# Changing a minibinder against a carboxymuconolactone decarboxylase family protein

The target is a carboxymuconolactone decarboxylase family protein from an Omnitrophica bacterium.

Target sequence: MPRLKVVDPKTVMGETKEIFETILRGKHLNIFKGMANSPTALNGYLALKGTLDTGTLSEIEREIIALVIAERNECDYCLAAHTAAGKRAGLSVDDTLSIRGGKHDDPRIQALIDFTEMIHAKKGFVSDGDVEDFLAAGYDEGHVVEVVANVALNFFTNYFNHINDTEVDLPAAPDFVGQR

Starting binder: DIIEAIIRILEALLAFLKELIAQLAAESNDSDPDDVFGSGNPALRAAALAYLNVRISLRAYQKLYEREQRQ

Folding the sequences together gives this model.
């Protein structure tokens, strides 16, 4: 049972109804039913997500960040959602598992995983070397900022789903390790 | 005055973007219930983002208008 009221997209009125019908096009994932308790916060999430989608990180790179953060934050909902989104973007199931384990054969992807993990593990207090290693893999300073923004975006959803105890309404991500 | 004019323009733009989104979704066979963000459909994603930004702006101007009426 989720902790917050589950907003019903079929009976909700006003601005919230418009979000579900127009922006989300009648797609009713549980995370949004919970976030819709604050249309302002839901709009903020959707706006940041949508703006970052216009950036220079690819859809695959954004899903890699999401998988790394969701794994380290132990968000089952987010792992299910980003496994599905990652596969739509072109990741294999094996890719999603390797990324969650912190490894990948492509050195550019490995650098993205490592930098994302350093941001998470060090609470943003990364070393000069951490930044230099990321840039050396072919990323630029604009990518650094976009990684930070994507980390923040995923903390929002990870923490929201923990606080709300959001029920997983997507296929569970494979190989969930350890009940907590 | 000017605030009211901006609100009317933003409301008209919202109505247009709402119809555009519906049309783009229909044309693209937007049928996967789990694909909330329209993967692989950049026109639909652009229209949805525009709609959202206009709604946020409209709400900001509506709040400004309400403050002006109270004073």
């Amino acid at each position: 049972m989720p902790r917050l009221k589950v907003v019903d997209p079929k009976t909700v009125m006003g601005e919230t109804k418009e979000i579900f019908e127009t922006i989300l096009r009648g797609k009713h994932l549980n995370i949004f039913k919970g976030m819709a308790n604050s249309p302002t916060a839901l709009n903020g999430y959707l706006a940041l997500k949508g703006t970052l989608d216009t950036g220079t990180l690819s859809e695959i790179e954004r899903e890699i960040i999401a998988l790394v953060i969701a794994e380290r934050n132990e968000c089952d909902y987010c792992l299910a959602a980003h496994t599905a989104a990652g596969k739509r973007a072109g990741l294999s199931v094996d890719d999603t598992l390797s990324i969650r384990g912190g490894k990948h054969d492509d050195p550019r992807i490995q650098a993205l995983i490592d930098f994302t993990e350093m941001i998470h593990a060090k609470k943003g207090f990364v070393s000069d070397g951490d930044v230099e290693d990321f840039l050396a893999a072919g990323y630029d300073e604009g990518h650094v900022v976009e990684v930070v923004a994507n980390v923040a975006l995923n903390f929002f959803t990870n923490y929201f789903n923990h606080i709300n105890d959001t029920e997983v309404d997507l296929p569970a991500a494979p190989d969930f390790v350890g009940q907590r | 005055d000017i605030i009211e004019a901006i609100i009317r323009i933003l409301e008209a733009l919202l109505a247009f973007l709402k119809e555009l989104i519906a049309q783009l979704a229909a044309e693209s066979n937007d049928s996967d219930p789990d694909d909330v963000f329209g993967s692989g459909n950049p026109a639909l994603r652009a229209a949805a983002l525009a709609y959202l930004n206009v709604r946020i702006s409209l709400r900001a101007y509506q709040k400004l208008y309400e403050r002006e009426q109270r004073q």

All structures and shifts in binding described here are computed, and none has been checked by experiment.

## Round 1: proline in place of Ile21

The Pro21 variant is one to drop, with weaker predicted binding than the starting design, our initial baseline. Ile21, in the binder's first helix, rests against the target's Thr22 and Arg25, whereas proline only grazes them. The lost packing probably matters, and proline may also strain the helix. New salt bridges elsewhere do not make up the difference.

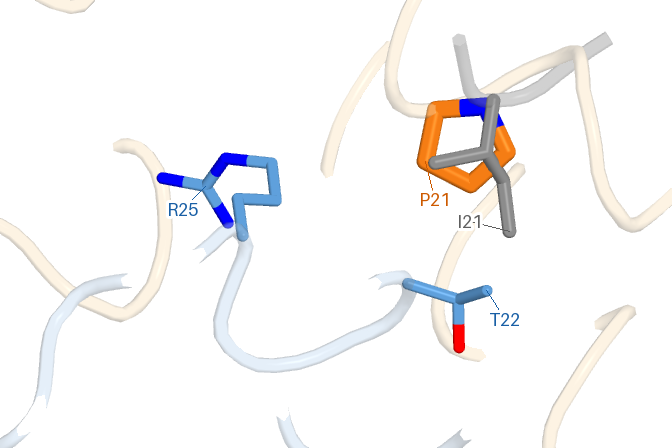
Proline in place of Ile21 near the target's Thr22 and Arg25, with the old side chain gray, the new one orange and target residues blue. Here and below, any dashes link polar atoms that lie close in one sampled model; the description keeps to bonds found in a majority of the models.

## Round 2: leucine in place of Asp34, phenylalanine in place of Tyr51

When these changes are introduced, the predicted complex is tighter, and the variant becomes the baseline. In the binder's loop, Leu34 keeps the backbone hydrogen bond to the target's Arg88 and extends its packing from Leu170 to Pro171, nonpolar neighbors that plausibly suit leucine better than aspartate.

On the binder's second helix, Phe51 gives up tyrosine's hydrogen bond to the target's Glu18 but lies against Glu18, Thr22 and Ile23. The binder's Lys18 also loses its salt bridge. Either change could account for the gain.

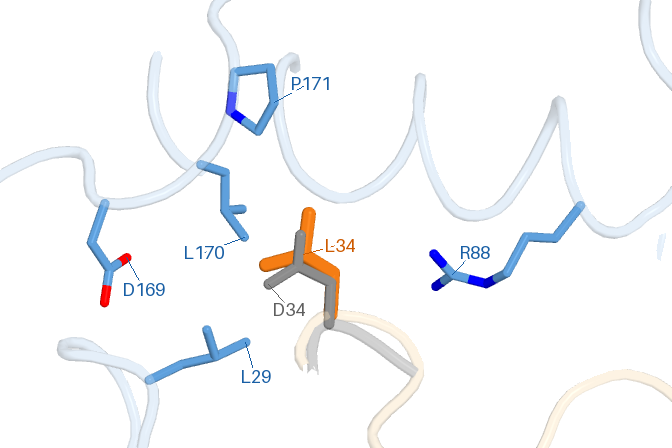
Leucine in place of Asp34, with the target's Leu29, Arg88, Leu170 and Pro171.

## Round 3: lysine in place of Ser39, leucine in place of Arg55

Predicted binding after this pair is sharply reduced, so the baseline stays. In the baseline, the loop's Ser39 hydrogen bonds to the target's Glu59, and Arg55 on the second helix forms a salt bridge with the target's Glu15. Leucine cannot supply that charge, but the variant has no reliable modelled placement, so contacts cannot tell us what goes wrong.

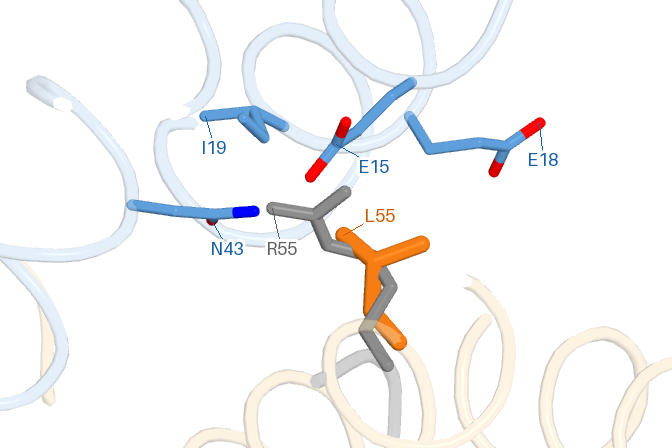
Leucine in place of Arg55, with the target's Glu15, Glu18, Ile19 and Asn43.

## Round 4: leucine in place of Phe51, tyrosine in place of Arg55

The predicted direction here is steeply downward, and neither change is kept. Of the target residues that Phe51 covers, Leu51 reaches only Thr22. Tyr55 trades the salt bridge to the target's Glu15 for packing on Glu18, Ile19 and Ile23, and the binder's loop loses some hydrophobic contact. Removing the broad ring at 51 may be costly, though its effect cannot be separated from that of Tyr55.

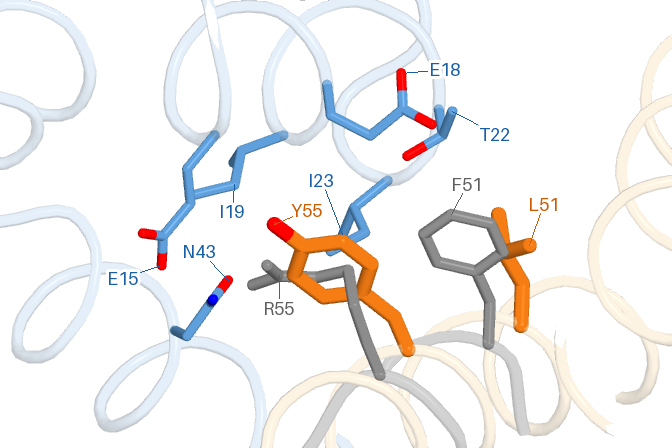
Tyrosine in place of Arg55 and leucine in place of Phe51, with the target's Glu15, Glu18, Ile19, Thr22 and Ile23.

## Round 5: glutamate in place of Asp30, threonine in place of Val36, tyrosine in place of Phe37, aspartate in place of Leu44

With this set applied, binding should weaken greatly, and the baseline stands. The variant finds no dependable position on the target, so we have only the old contacts to go on.

In the loop, Asp30 pairs with the target's Arg25 and Lys27, Val36 sits against its Leu24, Leu29 and Phe32, and Phe37 against its Leu46 and Lys49. Leu44, on the second helix, leans on the target's Arg25. Adding polar groups to several greasy contacts at once is a plausible cause.

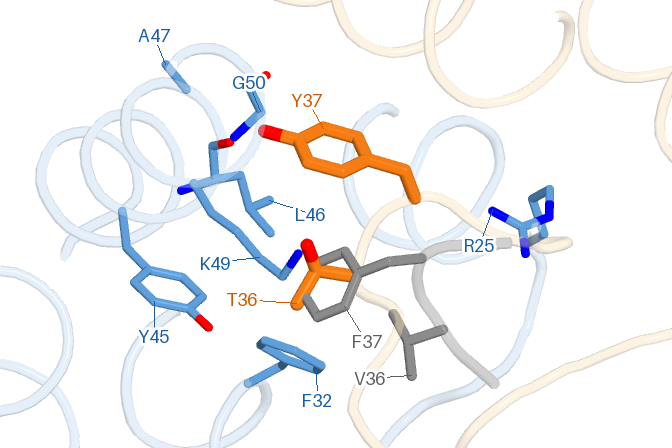
Tyrosine in place of Phe37 and threonine in place of Val36, overlaid on the earlier design's pose near the target's Arg25, Phe32, Leu46 and Lys49.

## Round 6: asparagine in place of Asp32, valine in place of Ile56

Computationally, this binder compares unfavorably with the baseline and is set aside. Asn32 retains the loop's backbone hydrogen bond to the target's Lys27 and now touches Arg88, but has no negative charge to offer these basic residues. On the second helix, Ile56 only brushes the target's Asn43 and Ala47, and valine brushes Asn43 alone. The binder's Ile21, Val36 and Leu44 also lose packing, so the cost may be partly indirect.

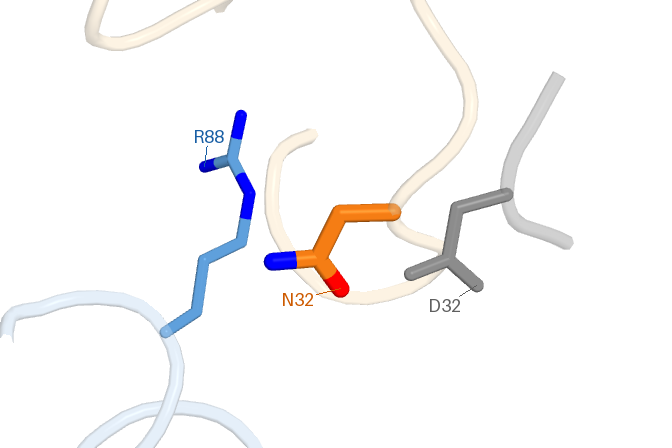
Asparagine in place of Asp32, beside the target's Arg88.

## Round 7: isoleucine in place of Val36

The Ile36 variant brings no real predicted gain or loss, so the baseline keeps valine. Isoleucine preserves the packing on the target's Leu24 and Phe32 and the backbone hydrogen bond to Arg25, while exchanging Leu29 for Lys27. This patch seems to accept either branched hydrophobic side chain.

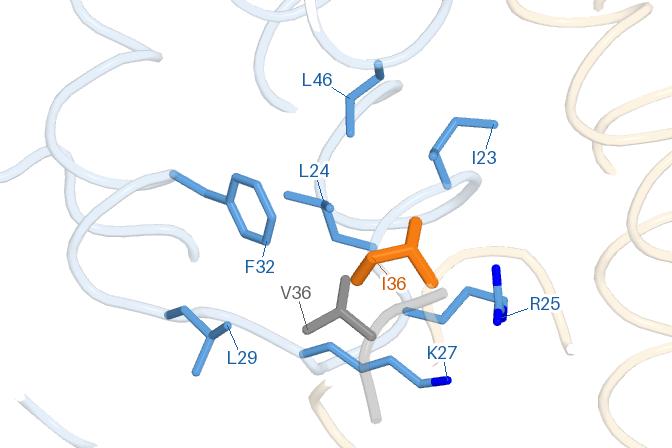
Isoleucine in place of Val36, among the target's Leu24, Arg25, Lys27, Leu29 and Phe32.

## Round 8: glutamate in place of Leu13, arginine in place of Lys18, isoleucine in place of Val36, lysine in place of Ser39

When these go in together, the modelled complex is tighter, and all are carried forward. On the first helix, position 13 has no lasting target contact either way, while Arg18 adds a salt bridge to the target's Glu18. Ile36 packs as in round 7 and also reaches the target's Ile23.

Lys39 is long and positive enough to form a salt bridge with the target's Glu59 while hydrogen bonding to the backbone of Arg88. The salt bridge to that arginine passes from the binder's Asp35 to its Asp32. Since Ile36 alone is neutral, the new charge pairs are reasonable suspects, though none is tested separately.

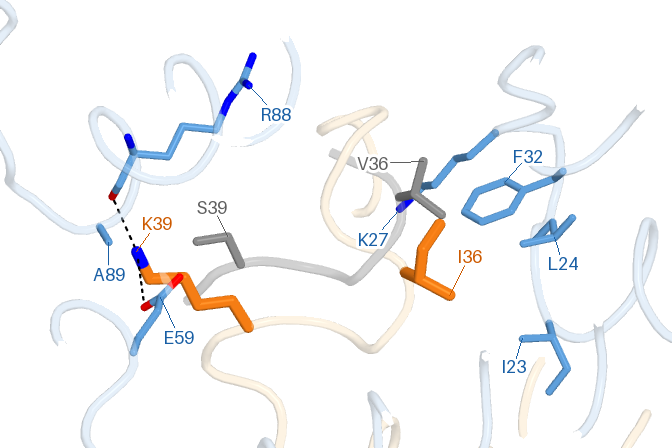
Isoleucine in place of Val36 and lysine in place of Ser39, with the target's Ile23, Leu24, Phe32, Glu59 and Arg88.

## Round 9: valine in place of Ile21, histidine in place of Lys39

Binding after these changes is predicted to fall, and the baseline stays. Val21 still packs on the target's Thr22 and adds Arg25. His39 hydrogen bonds to the target's Glu59 and Arg88, but the salt bridge is gone. Histidine is shorter than lysine and mostly uncharged, which may explain the decline, although valine could contribute.

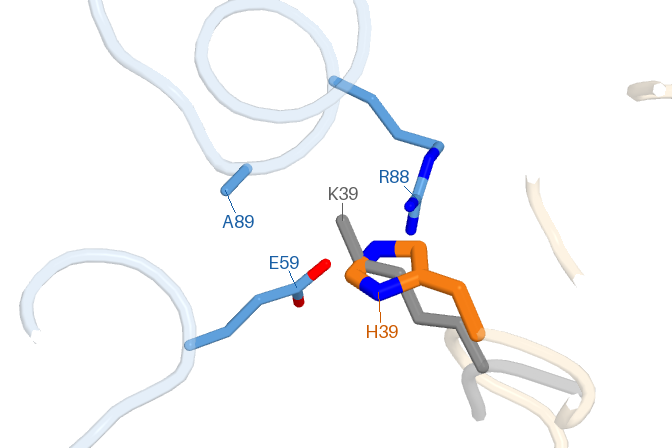
Histidine in place of Lys39, with the target's Glu59, Arg88 and Ala89.

## Round 10: tyrosine in place of Phe37, glutamine in place of Leu52

The predicted trend is strongly downward, and both changes are discarded. Phe37 packs on the target's Leu46, Lys49 and Gly50. Tyrosine hydrogen bonds to the Leu46 backbone but packs only on Gly50. On the second helix, Gln52 hydrogen bonds to the backbone of the target's Asn43 and still touches Ala47, but loses leucine's hold on Ile23 and Leu46. Polar bonds appear to be poor compensation for uncovering this hydrophobic surface.

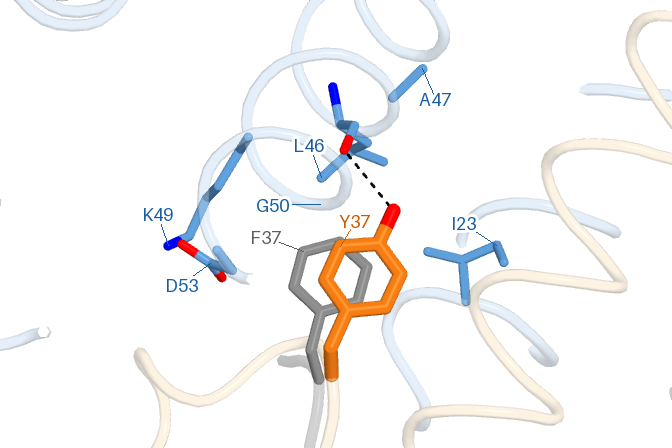
Tyrosine in place of Phe37, with the target's Leu46, Lys49 and Gly50.

## Round 11: lysine in place of Arg18, valine in place of Ile36, aspartate in place of Phe37, glutamine in place of Leu49

With these applied, the interaction should be far weaker, so the baseline is retained. No trustworthy bound structure emerges. Lys18 and Val36 restore residues that worked in earlier baselines, which casts suspicion on the others. Asp37 puts a charge where a ring covered the target's Leu46, and Gln49 replaces a second-helix leucine that lay on the target's Gly50.

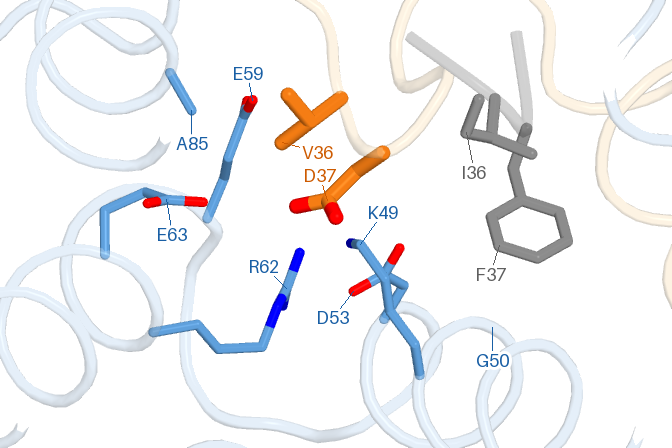
Valine in place of Ile36 and aspartate in place of Phe37, overlaid on the earlier design's pose with the target's Lys49, Gly50, Asp53 and Glu59.

## Round 12: proline in place of Ala25, alanine in place of Pro33, alanine in place of Lys39, phenylalanine in place of Leu49

Computationally, this binder falls far below the baseline and is dropped. Pro25, in the first helix, skims the target's Arg25 just as alanine does. Ala33 swaps faint contact with the target's Lys27 and Leu29 for packing on Leu170, and Phe49 stays on the target's Gly50. Ala39 loses lysine's links to the target's Glu59 and Arg88.

The binder also shifts, breaking its Asp30 salt bridges and bringing its Asp35 near the target's Glu59. That like-charge encounter probably hurts, but no single change can be blamed.

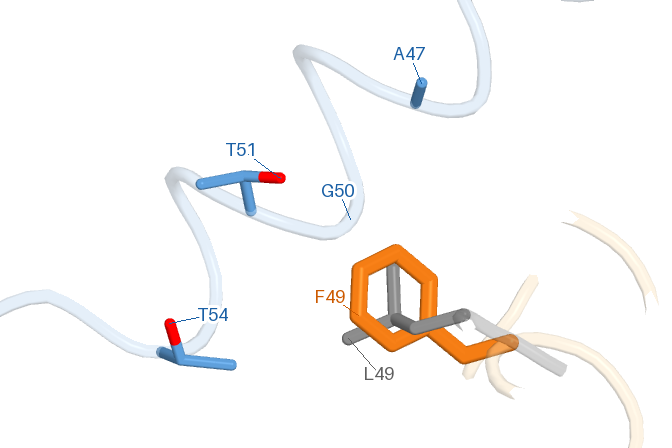
Phenylalanine in place of Leu49, with the target's Ala47, Gly50, Thr51 and Thr54.

## Round 13: valine in place of Asp32, methionine in place of Arg45

This variant is another to drop, with much weaker predicted binding. Val32 still touches the target's Arg88 but loses both the salt bridge to it and the backbone hydrogen bond to Lys27. On the second helix, Met45 packs on the target's Asp53 and Thr54, which arginine hardly reaches. Together with round 6, this suggests that position 32 benefits from a negative charge, although both tests include another change.

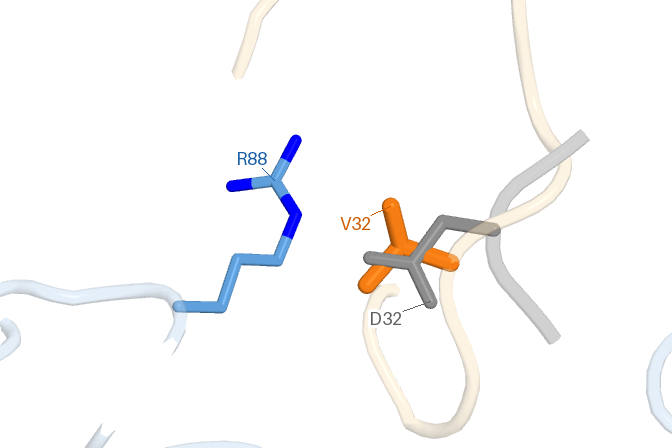
Valine in place of Asp32, beside the target's Arg88.

## Round 14: phenylalanine in place of Leu49, tryptophan in place of Leu52

When these rings are introduced, the predicted complex is much weaker, and both leucines stay. Leu49 lies on the target's Gly50, and Leu52 fits among its Ile23, Leu46 and Ala47. Larger side chains may not fit so close to the target's helix, but the variant's placement is too uncertain to show a clash.

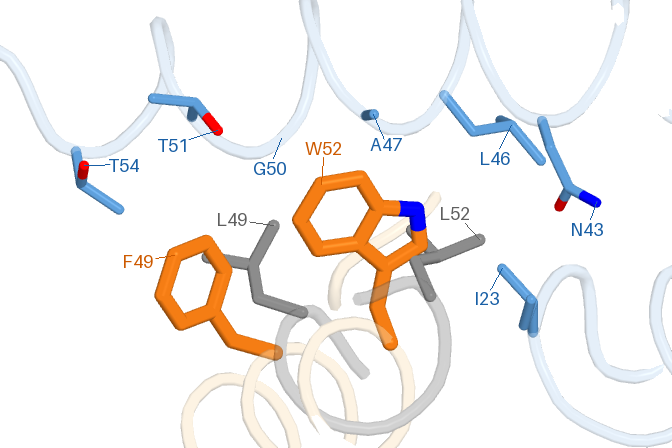
Tryptophan in place of Leu52 and phenylalanine in place of Leu49, with the target's Ile23, Asn43, Leu46, Ala47 and Gly50.

## Round 15: aspartate in place of Ala26

Predicted binding after this change is about the same, and the baseline keeps alanine. Neither residue at this first-helix position makes sustained contact with the target, so the added charge presumably has little to act on.

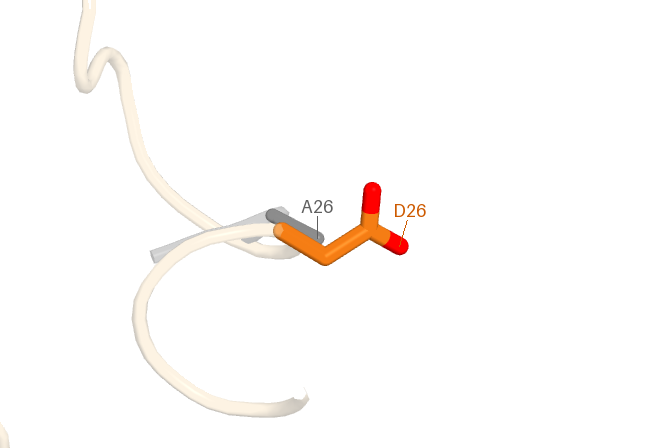
Aspartate in place of Ala26, with no target residue close enough to draw.

## Round 16: lysine in place of Ala48, leucine in place of Arg55

The predicted direction is upward, making this the new baseline. On the second helix, Ala48 scarcely reaches the target's Ile23. Lys48 packs against it and hydrogen bonds to its backbone, despite the nearby positive charge of the target's Lys27. Leu55 gives up the salt bridge to the target's Glu15 but packs on Glu15 and Glu18. The binder's Pro33 also settles onto the target's Lys27 and Leu29.

Lys39 and Leu55, which fare so badly in round 3, now coexist in the baseline. Their effect evidently depends on the surrounding sequence.

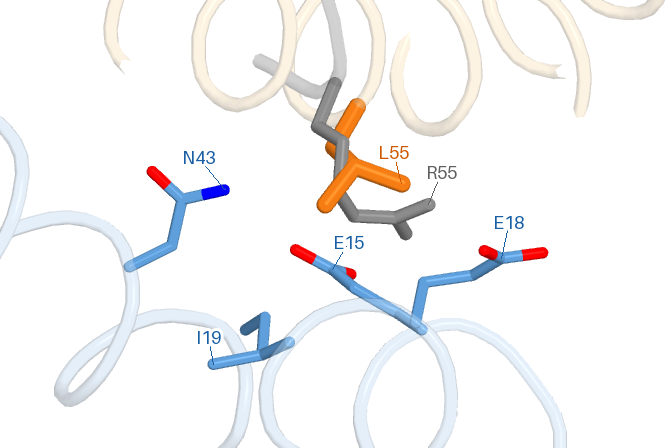
Leucine in place of Arg55, with the target's Glu15, Glu18, Ile19 and Asn43.

## Round 17: glutamine in place of Ile56

With this change applied, binding should strengthen, and it is kept. Ile56 simply packs on the target's Asn43, whereas glutamine packs there and adds a hydrogen bond. The gain belongs to this lone change, probably because one amide is a good partner for another.

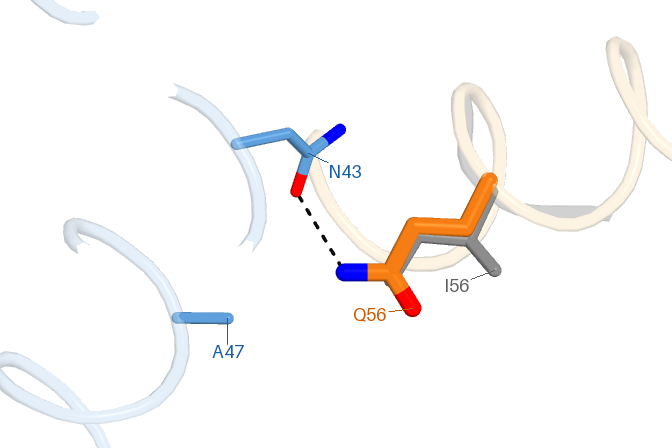
Glutamine in place of Ile56, with the target's Asn43 and Ala47.

## What the predictions favor for this target

The best design combines the changes from rounds 2, 8, 16 and 17. It is predicted to bind far better than the start, with a confidently modelled interface.

Final binder: DIIEAIIRILEAELAFLRELIAQLAAESNDSDPLDIFGKGNPALRAAKLAFLNVLQSLRAYQKLYEREQRQ

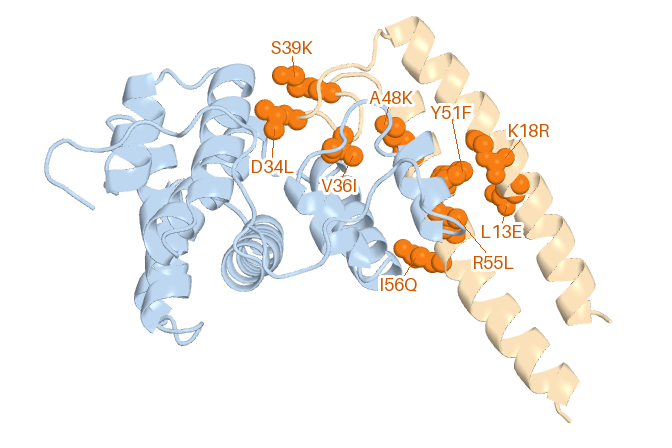
The final complex, with the target pale blue, the binder pale orange and side chains that differ from the start as orange spheres.

The predictions favor a hydrophobic center. In the binder's loop, that means leucine at 34 against the target's Ala81, Ala84 and Leu170, isoleucine or valine at 36 against Leu24 and Phe32, and phenylalanine at 37 against Leu46 and Gly50. On the second helix, it means Phe51 over the target's Thr22 and Ile23, with leucines at 49 and 52 along the target helix bearing Leu46, Ala47 and Gly50.

Around this center, they favor matched polar partners. The binder's Arg18, Lys39 and Arg59 meet the target's Glu18, Glu59 and Glu15, respectively, while its Asp30 and Asp32 meet the target's Lys27 and Arg88. The binder's Lys48 reaches the target's Ile23 backbone, and its Gln56 bonds to the target's Asn43.

They disfavor proline at binder position 21. With less certainty, because these changes come in groups, they also argue against polar side chains at 36, 37, 49 and 52, bulky rings at 49 and 52, a smaller residue at 51, and removing the charge at 32 or 39.